Nanobody mutations against a putative quinol monooxygenase

The target is a putative quinol monooxygenase from Planomonospora.

Target sequence: MTDDTLLLRATFQIREEALEAFTDHARALVDAARSEKGVLSYEVLQDPDRPGRYVFLEEYADDDAMRTHMASELVQSYLRRLPRWLAAPATARVGGVRPLDRFSIDPA

Starting nanobody, numbered sequentially along the chain: QVQLVESGGGLVQAGGSLRLSCAASRSDFEINIMGWYRQAPGKQRELVADILRNGSTEYADSVKGRFTIARDNAKNTAYLQMNSLKPEDTAVYYCNAINIWRYLTSLWGQGTQVTVSS

This is the structural model for those sequences.
């Protein structure tokens, strides 16, 4: 049994006319994911210099947590709409990460 | 390598019927969503119908009541029954399949011409 967490990075280029629908759905995904068992982090980021380009950064405790999230109603709804929202092919990379040292600088 | 094999298009008079088929070249992997899009000359590709592995379907308003989508999960095959065809249904119909299990991936068929004459 591997104890590696999974890190998923997915990139989407969204058509201008679909931005509102996409961002509404993305907000719902983030809100739901934060309460899911085994979802360690879930963020949606926009590149400020590339309008319509969004990156999902997702961290899962194990394969089961990721599989459960991907099977959820919100993810299925997102995926069935995605071909209509995309201006370019979506891409994703997923892999296990070994435990890393933590580094921090405290705020003043 | 997986490919989508489409069949069933052709020329039909208004009011007629056609049945499109779309089969994945392999069935040893899970496809979550299968669907059909269409594209008329000069227009963007638009959704016609899709179906989830659990049987849940969605249809474009313009085809509701006339088109029915179904799938055979064991064969990774989808079917689109198109009844009461209209000239405005004329387009190239593309099968689409989305697999989300290990990787976010999608496949598109090469397209099947459907022509409806009055």

All structures and binding changes here are computed predictions, not measurements.

Candidate 1 is E30G+I33L+S56G+E58D. In the starting nanobody, E30 has no steady contact, I33 rests on target L79 and R80, S56 hydrogen-bonds to R80, and E58 forms salt bridges with target R80 and R81. How does it fare?

Prediction: Affinity decreases sharply, with no reliable binding pose. Glycine removes a hydroxyl and aspartate shortens an acid's reach, which may loosen the hold on R80. The starting nanobody remains the running best.

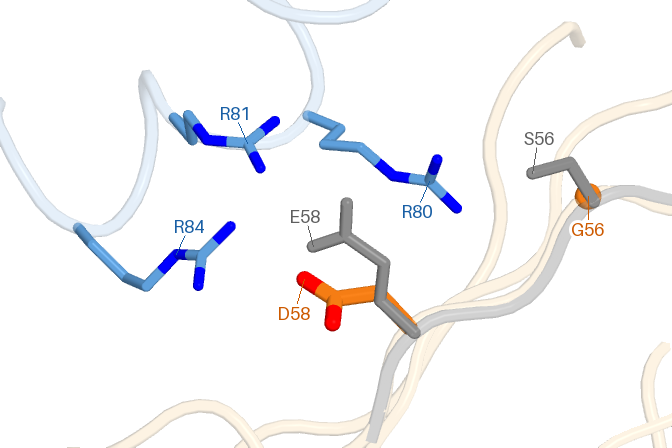
E58D and S56G overlaid on the starting pose near target R80, R81 and R84, with old side chains gray, new ones orange and target residues blue. Dashes in these pictures mark polar contacts in a single prediction; only those that persist from model to model count as bonds in the text.

Candidate 2, E30D+I33V+L52N+S56A, changes the same E30, I33 and S56, plus CDR2's L52, which lies against target R80. What is the effect?

Prediction: The effect is negative, and the pose is uncertain. Losing L52's nonpolar surface or S56's hydroxyl could be responsible, though the four mutations cannot be separated.

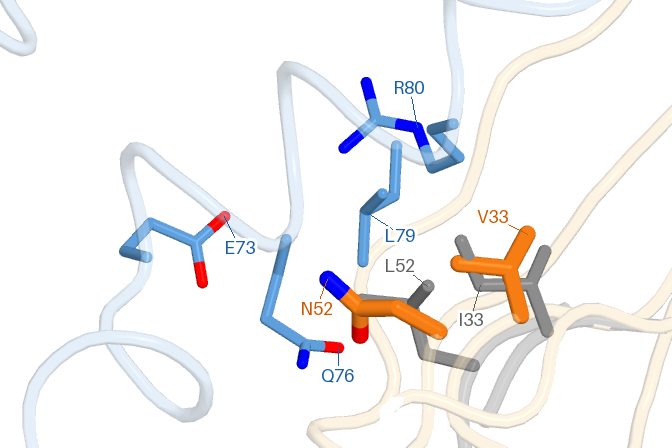
I33V and L52N with target E73, Q76, L79 and R80.

Candidate 3, E58Q+I98L, alters the acid paired with target R80 and R81 and a CDR3 residue touching target L79 and P83. Do these similar side chains serve?

Prediction: A weaker binder is expected, with no dependable pose. Glutamine lacks the charge for salt bridges, and leucine's different branching may fit less well.

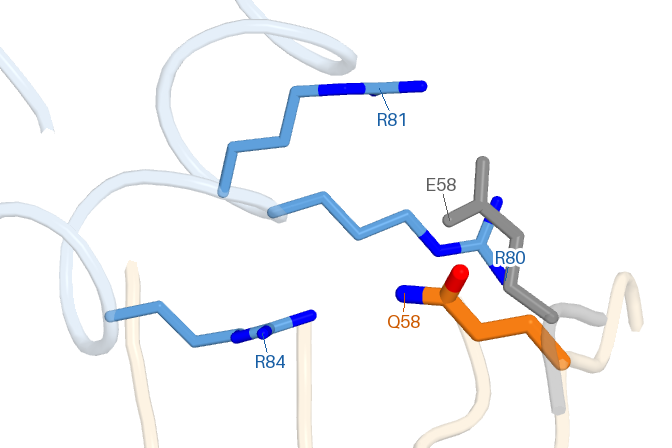
E58Q with target R80, R81 and R84.

Candidate 4 is I51P+I98H. Nanobody I51 only grazes target R80, while I98 sits on target L79 and P83. What follows?

Prediction: The pair is strongly deleterious, and the complex is poorly defined. Proline may distort the strand leading into CDR2, and polar histidine may suit the nonpolar patch badly.

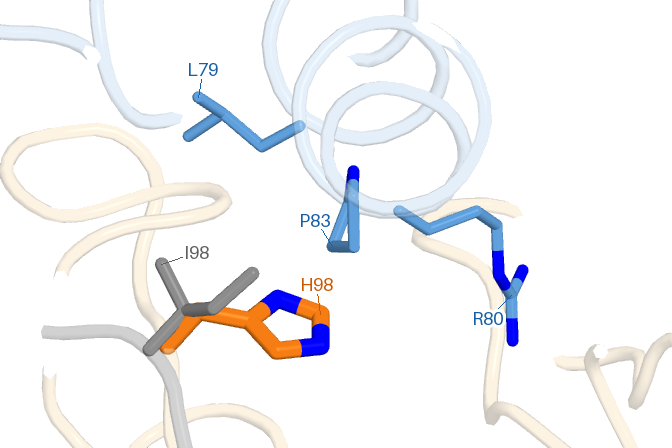
I98H overlaid on the starting pose near target L79, R80 and P83.

Candidate 5, S56A+E58L, replaces two CDR2 residues that make polar bonds to target R80, with E58 also reaching R81. Does it help or hurt?

Prediction: It is expected to hurt greatly, and no convincing pose emerges. Neither new side chain can hydrogen-bond or offset the arginines' charge, a likely cause.

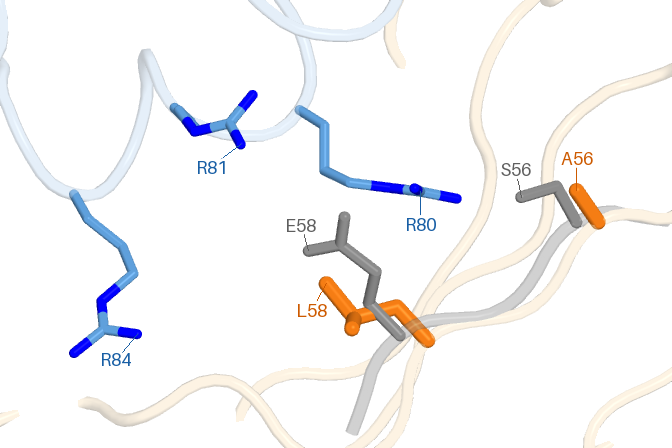
E58L and S56A with target R80, R81 and R84.

Candidate 6 is D50P+L52F+S56A+T57A. All four CDR2 residues meet target R80: D50 by a salt bridge, L52 by packing, S56 by hydrogen bonds and T57 only faintly. How does affinity respond?

Prediction: It decreases steeply, and the nanobody's placement is uncertain. R80 loses two polar side-chain partners, and proline may also disturb the backbone.

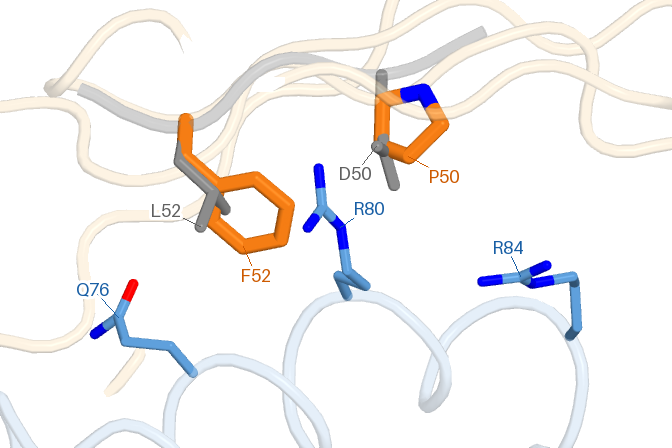
L52F and D50P overlaid on the starting pose near target Q76, R80 and R84.

Candidate 7 is I33L+I51V+L52R+E58G. Nanobody I33 and L52 flank target R80, with I33 also on L79; I51 brushes R80, and E58 pairs with it and R81. Stronger or weaker?

Prediction: A much weaker binder is expected, without a trustworthy pose. Removing an acid and adding an arginine beside target arginines plausibly turns attraction into repulsion.

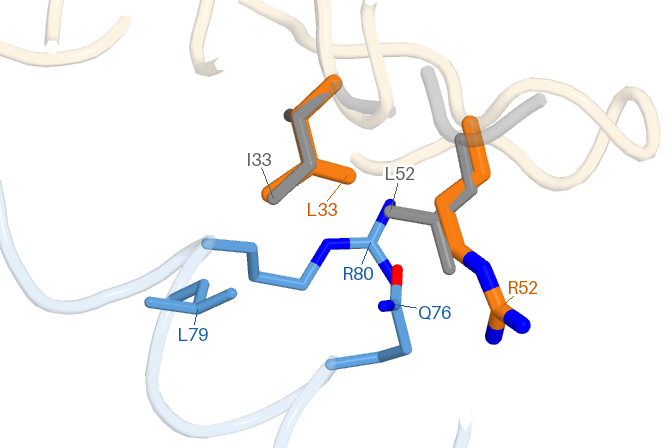
I33L and L52R overlaid on the starting pose near target Q76, L79 and R80.

Candidate 8, E58L+L104A, changes the salt-bridge partner of target R80 and R81 and a CDR3 leucine touching target F12. What happens?

Prediction: Affinity decreases, and the pose is unresolved. The lost charge, the smaller nonpolar side chain or both could account for it.

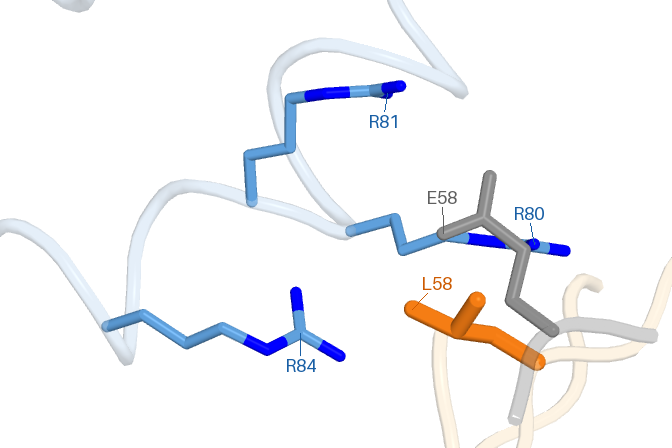
E58L with target R80, R81 and R84.

Candidate 9 is N32T+L52M+E58W+I98T. Nanobody N32 skims target Q76, L52 and E58 engage target R80, and I98 covers target L79 and P83. What is the outcome?

Prediction: The effect is strongly negative, with no credible pose. Tryptophan cannot replace E58's salt bridges, and threonine offers less nonpolar surface than I98, so both may contribute.

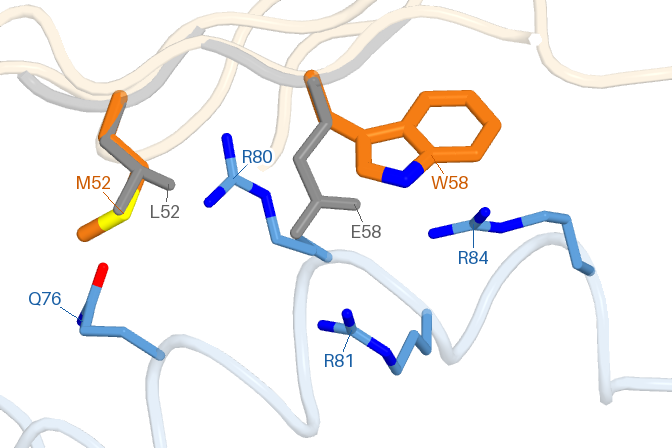
E58W and L52M overlaid on the starting pose near target Q76, R80, R81 and R84.

Candidate 10 is D50Q+R102V. Nanobody D50 forms a salt bridge with target R80, whereas R102 in CDR3 has no steady contact. How does it compare?

Prediction: It is highly deleterious, and the binding mode is unclear. Neutralizing D50 is the more obvious suspect, although R102V could affect the loop.

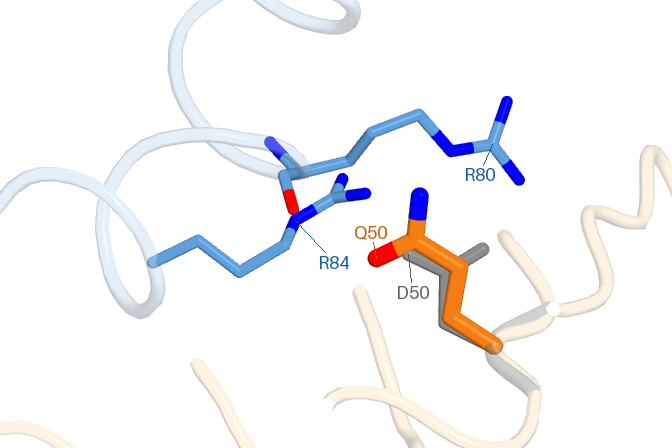
D50Q overlaid on the starting pose near target R80 and R84.

Candidate 11, L52W+W101D, replaces a leucine lying on target R80 and a CDR3 tryptophan just reaching target R67. Which way does affinity move?

Prediction: Affinity decreases greatly, and no pose is well supported. Tryptophan may crowd R80, while aspartate gives up a large aromatic surface in CDR3.

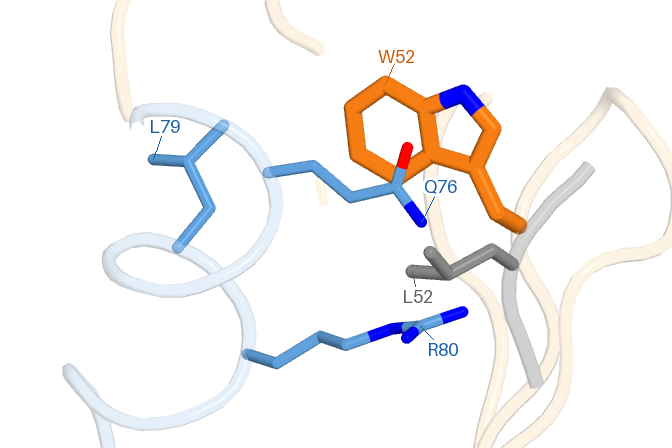
L52W with target Q76, L79 and R80.

Candidate 12 is N32S+E58L+Y103F+L104V. Nanobody N32 lightly touches target Q76, E58 pairs with target R80 and R81, and Y103 and L104 contact target V94 and F12, respectively. What results?

Prediction: The set is expected to hurt, leaving the pose in doubt. Every candidate carrying E58L has lost ground, which suggests the acid matters, though that mutation never appears alone.

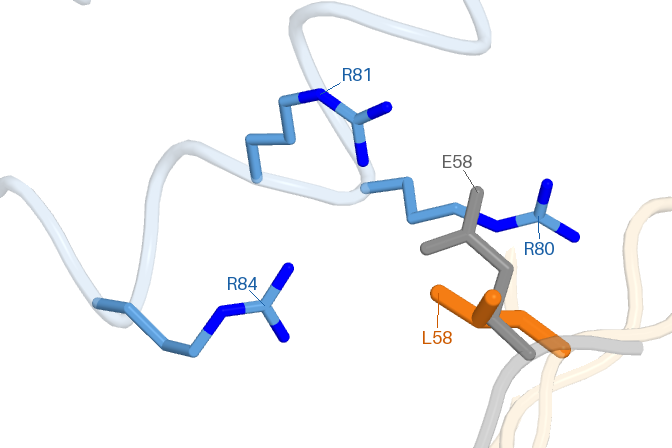
E58L with target R80, R81 and R84.

Candidate 13, I51V+T57I, changes two CDR2 residues that make only glancing contact with target R80. What does it do?

Prediction: It is roughly neutral, so the starting nanobody stays the running best. Both new residues still only graze R80, and framework Y37 loses contact with target R84. These peripheral positions seem to tolerate such swaps.

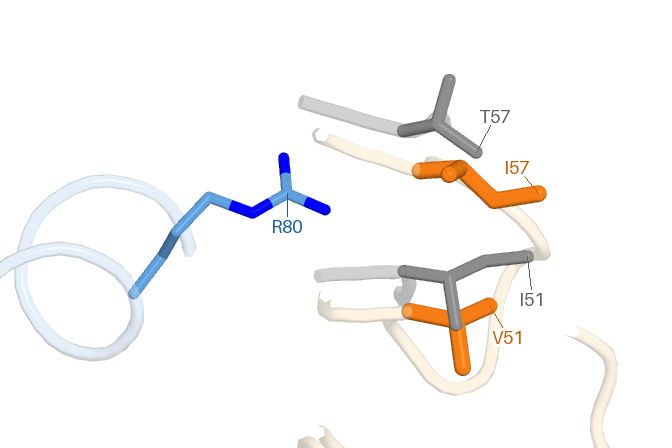
I51V and T57I with target R80.

Candidate 14 is D50K+I51V+L52P+E58D. Nanobody D50 and E58 form salt bridges with target R80, L52 leans on it, and I51 is marginal. How does this combination fare?

Prediction: It is expected to be a far weaker binder, with no settled pose. Lysine probably repels R80, and proline and the shorter acid may add to the damage.

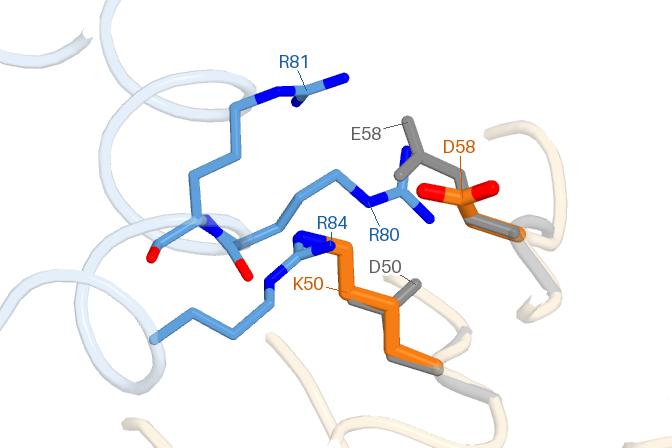
E58D and D50K overlaid on the starting pose near target R80, R81 and R84.

Candidate 15, D50Y+L52Y+T57E+E58W, replaces both acids bound to target R80, the leucine against it and the threonine at its edge. What is the effect?

Prediction: It is strongly negative, and the nanobody cannot be placed reliably. Three aromatic side chains may crowd the site, and an acid at peripheral position 57 seems not to compensate.

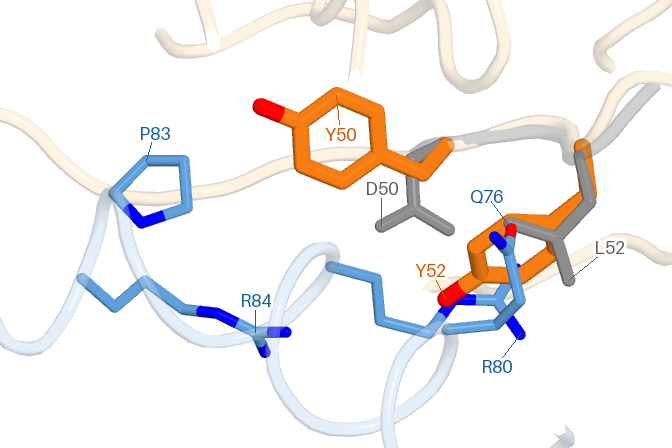
L52Y and D50Y overlaid on the starting pose near target Q76, R80, P83 and R84.

Candidate 16 is I33V+S56D. Nanobody I33 contacts target L79 and R80, and S56 hydrogen-bonds to R80, including through the backbone. How does affinity respond?

Prediction: Affinity increases, and this becomes the running best. V33 keeps both contacts, while D56 retains the backbone hydrogen bond and adds a salt bridge to R80. Nanobody N32 now also meets target L79, and L52 meets target Q76. A third acid at R80 is a plausible reason, though neither mutation is tested alone. I33V also appears in candidate 2, so it is evidently compatible with either outcome.

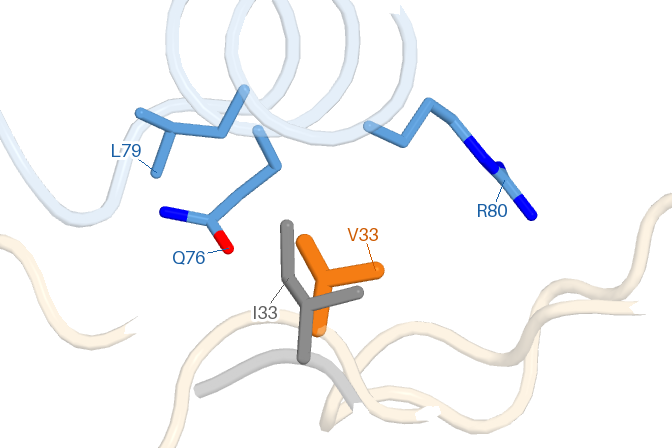
I33V with target Q76, L79 and R80.

Candidate 17 adds N32D+N99S+W101Y+L104F. In the running best, N32 hydrogen-bonds to target Q76 and touches L79, N99 has no steady contact, W101 rests on target R67, and L104 brushes target A10, A90 and A92. Does it help or hurt?

Prediction: It is expected to help, and all four mutations carry forward. D32 preserves the old contacts, and S99 makes no steady ones. Y101 hydrogen-bonds to target D63 and packs against D63, M66 and R67. F104 lies against target A10, F12, A90, T91 and A92, and nanobody E30 gains a salt bridge with R67. Tyrosine's hydroxyl and phenylalanine's broader face may both contribute.

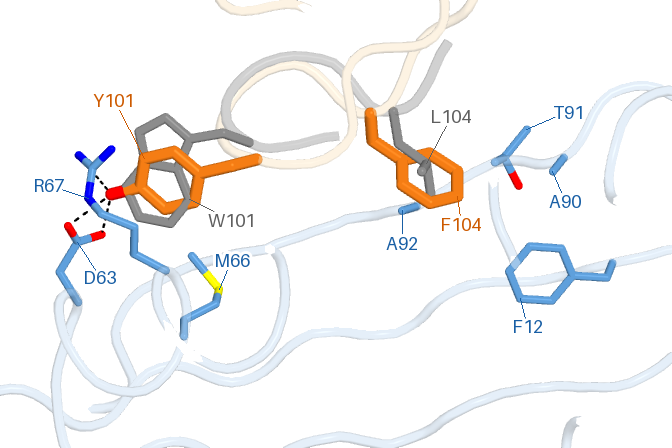
L104F and W101Y with target F12, D63, M66, R67, A90, T91 and A92.

Candidate 18 adds F29I+N54S, in CDR1 and CDR2, where neither old residue steadily contacts the target. What follows?

Prediction: The pair is beneficial and joins the running best. Neither new residue makes steady contact either, but Y101 gains target M70 and F104 loses target A10. The contacts do not clearly explain the gain.

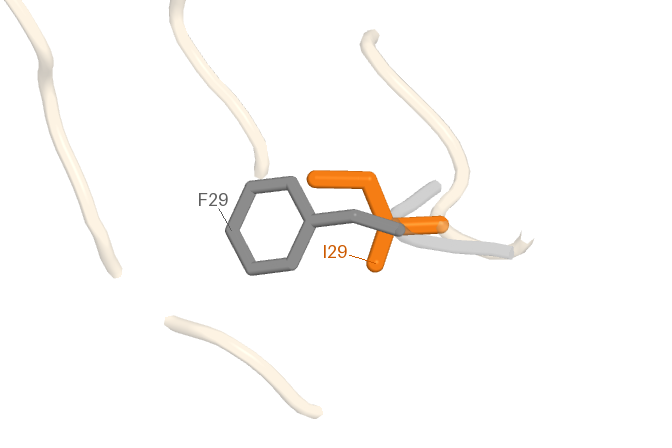
F29I, with no target residue close enough to be drawn.

The best design overall is candidate 18, carrying F29I+N32D+I33V+N54S+S56D+N99S+W101Y+L104F. It is expected to be a much stronger binder than the start, although its modelled interface is only moderately confident.

Its sequence: QVQLVESGGGLVQAGGSLRLSCAASRSDIEIDVMGWYRQAPGKQRELVADILRSGDTEYADSVKGRFTIARDNAKNTAYLQMNSLKPEDTAVYYCNAISIYRYFTSLWGQGTQVTVSS

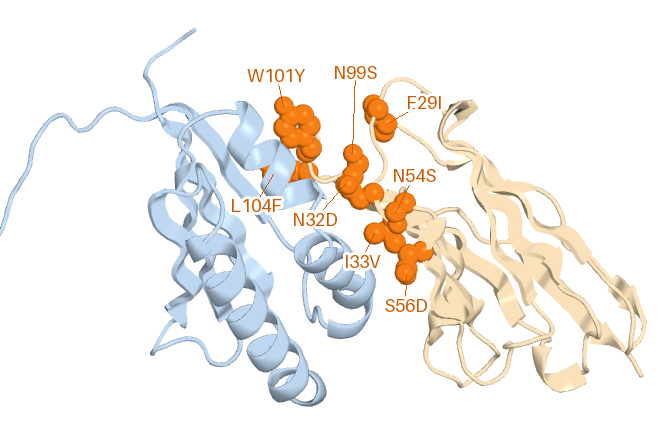
The whole final complex, with the target pale blue, the nanobody pale orange and side chains that differ from the start as orange spheres.

The predictions favor acids around target R80: nanobody D50, D56 and E58, the last also pairing with target R81. Beside them, they favor moderately sized nonpolar residues, with V33, L52, I98 and I100 covering the helical surface formed by target M70, Q76, L79, R80 and P83. Framework Y37 and L47 rest on target R84, and D32 hydrogen-bonds to target Q76.

On the neighboring patch, they favor a tyrosine at 101 that hydrogen-bonds to target D63 and covers M66, R67 and M70, supported by salt bridges from nanobody E30 to R67 and R102 to D63. A large nonpolar side chain suits position 104, where phenylalanine contacts target L8, M70, A92 and V94 in the final model, although its exact partners vary between models.

The predictions disfavor removing or reversing the charge at 50 or 58, shortening E58, stripping the polar group from 56, placing prolines, positive charges or bulky aromatics in CDR2 beside R80, and making 98 polar. Because every candidate combines mutations, these preferences are inferred from patterns rather than isolated effects.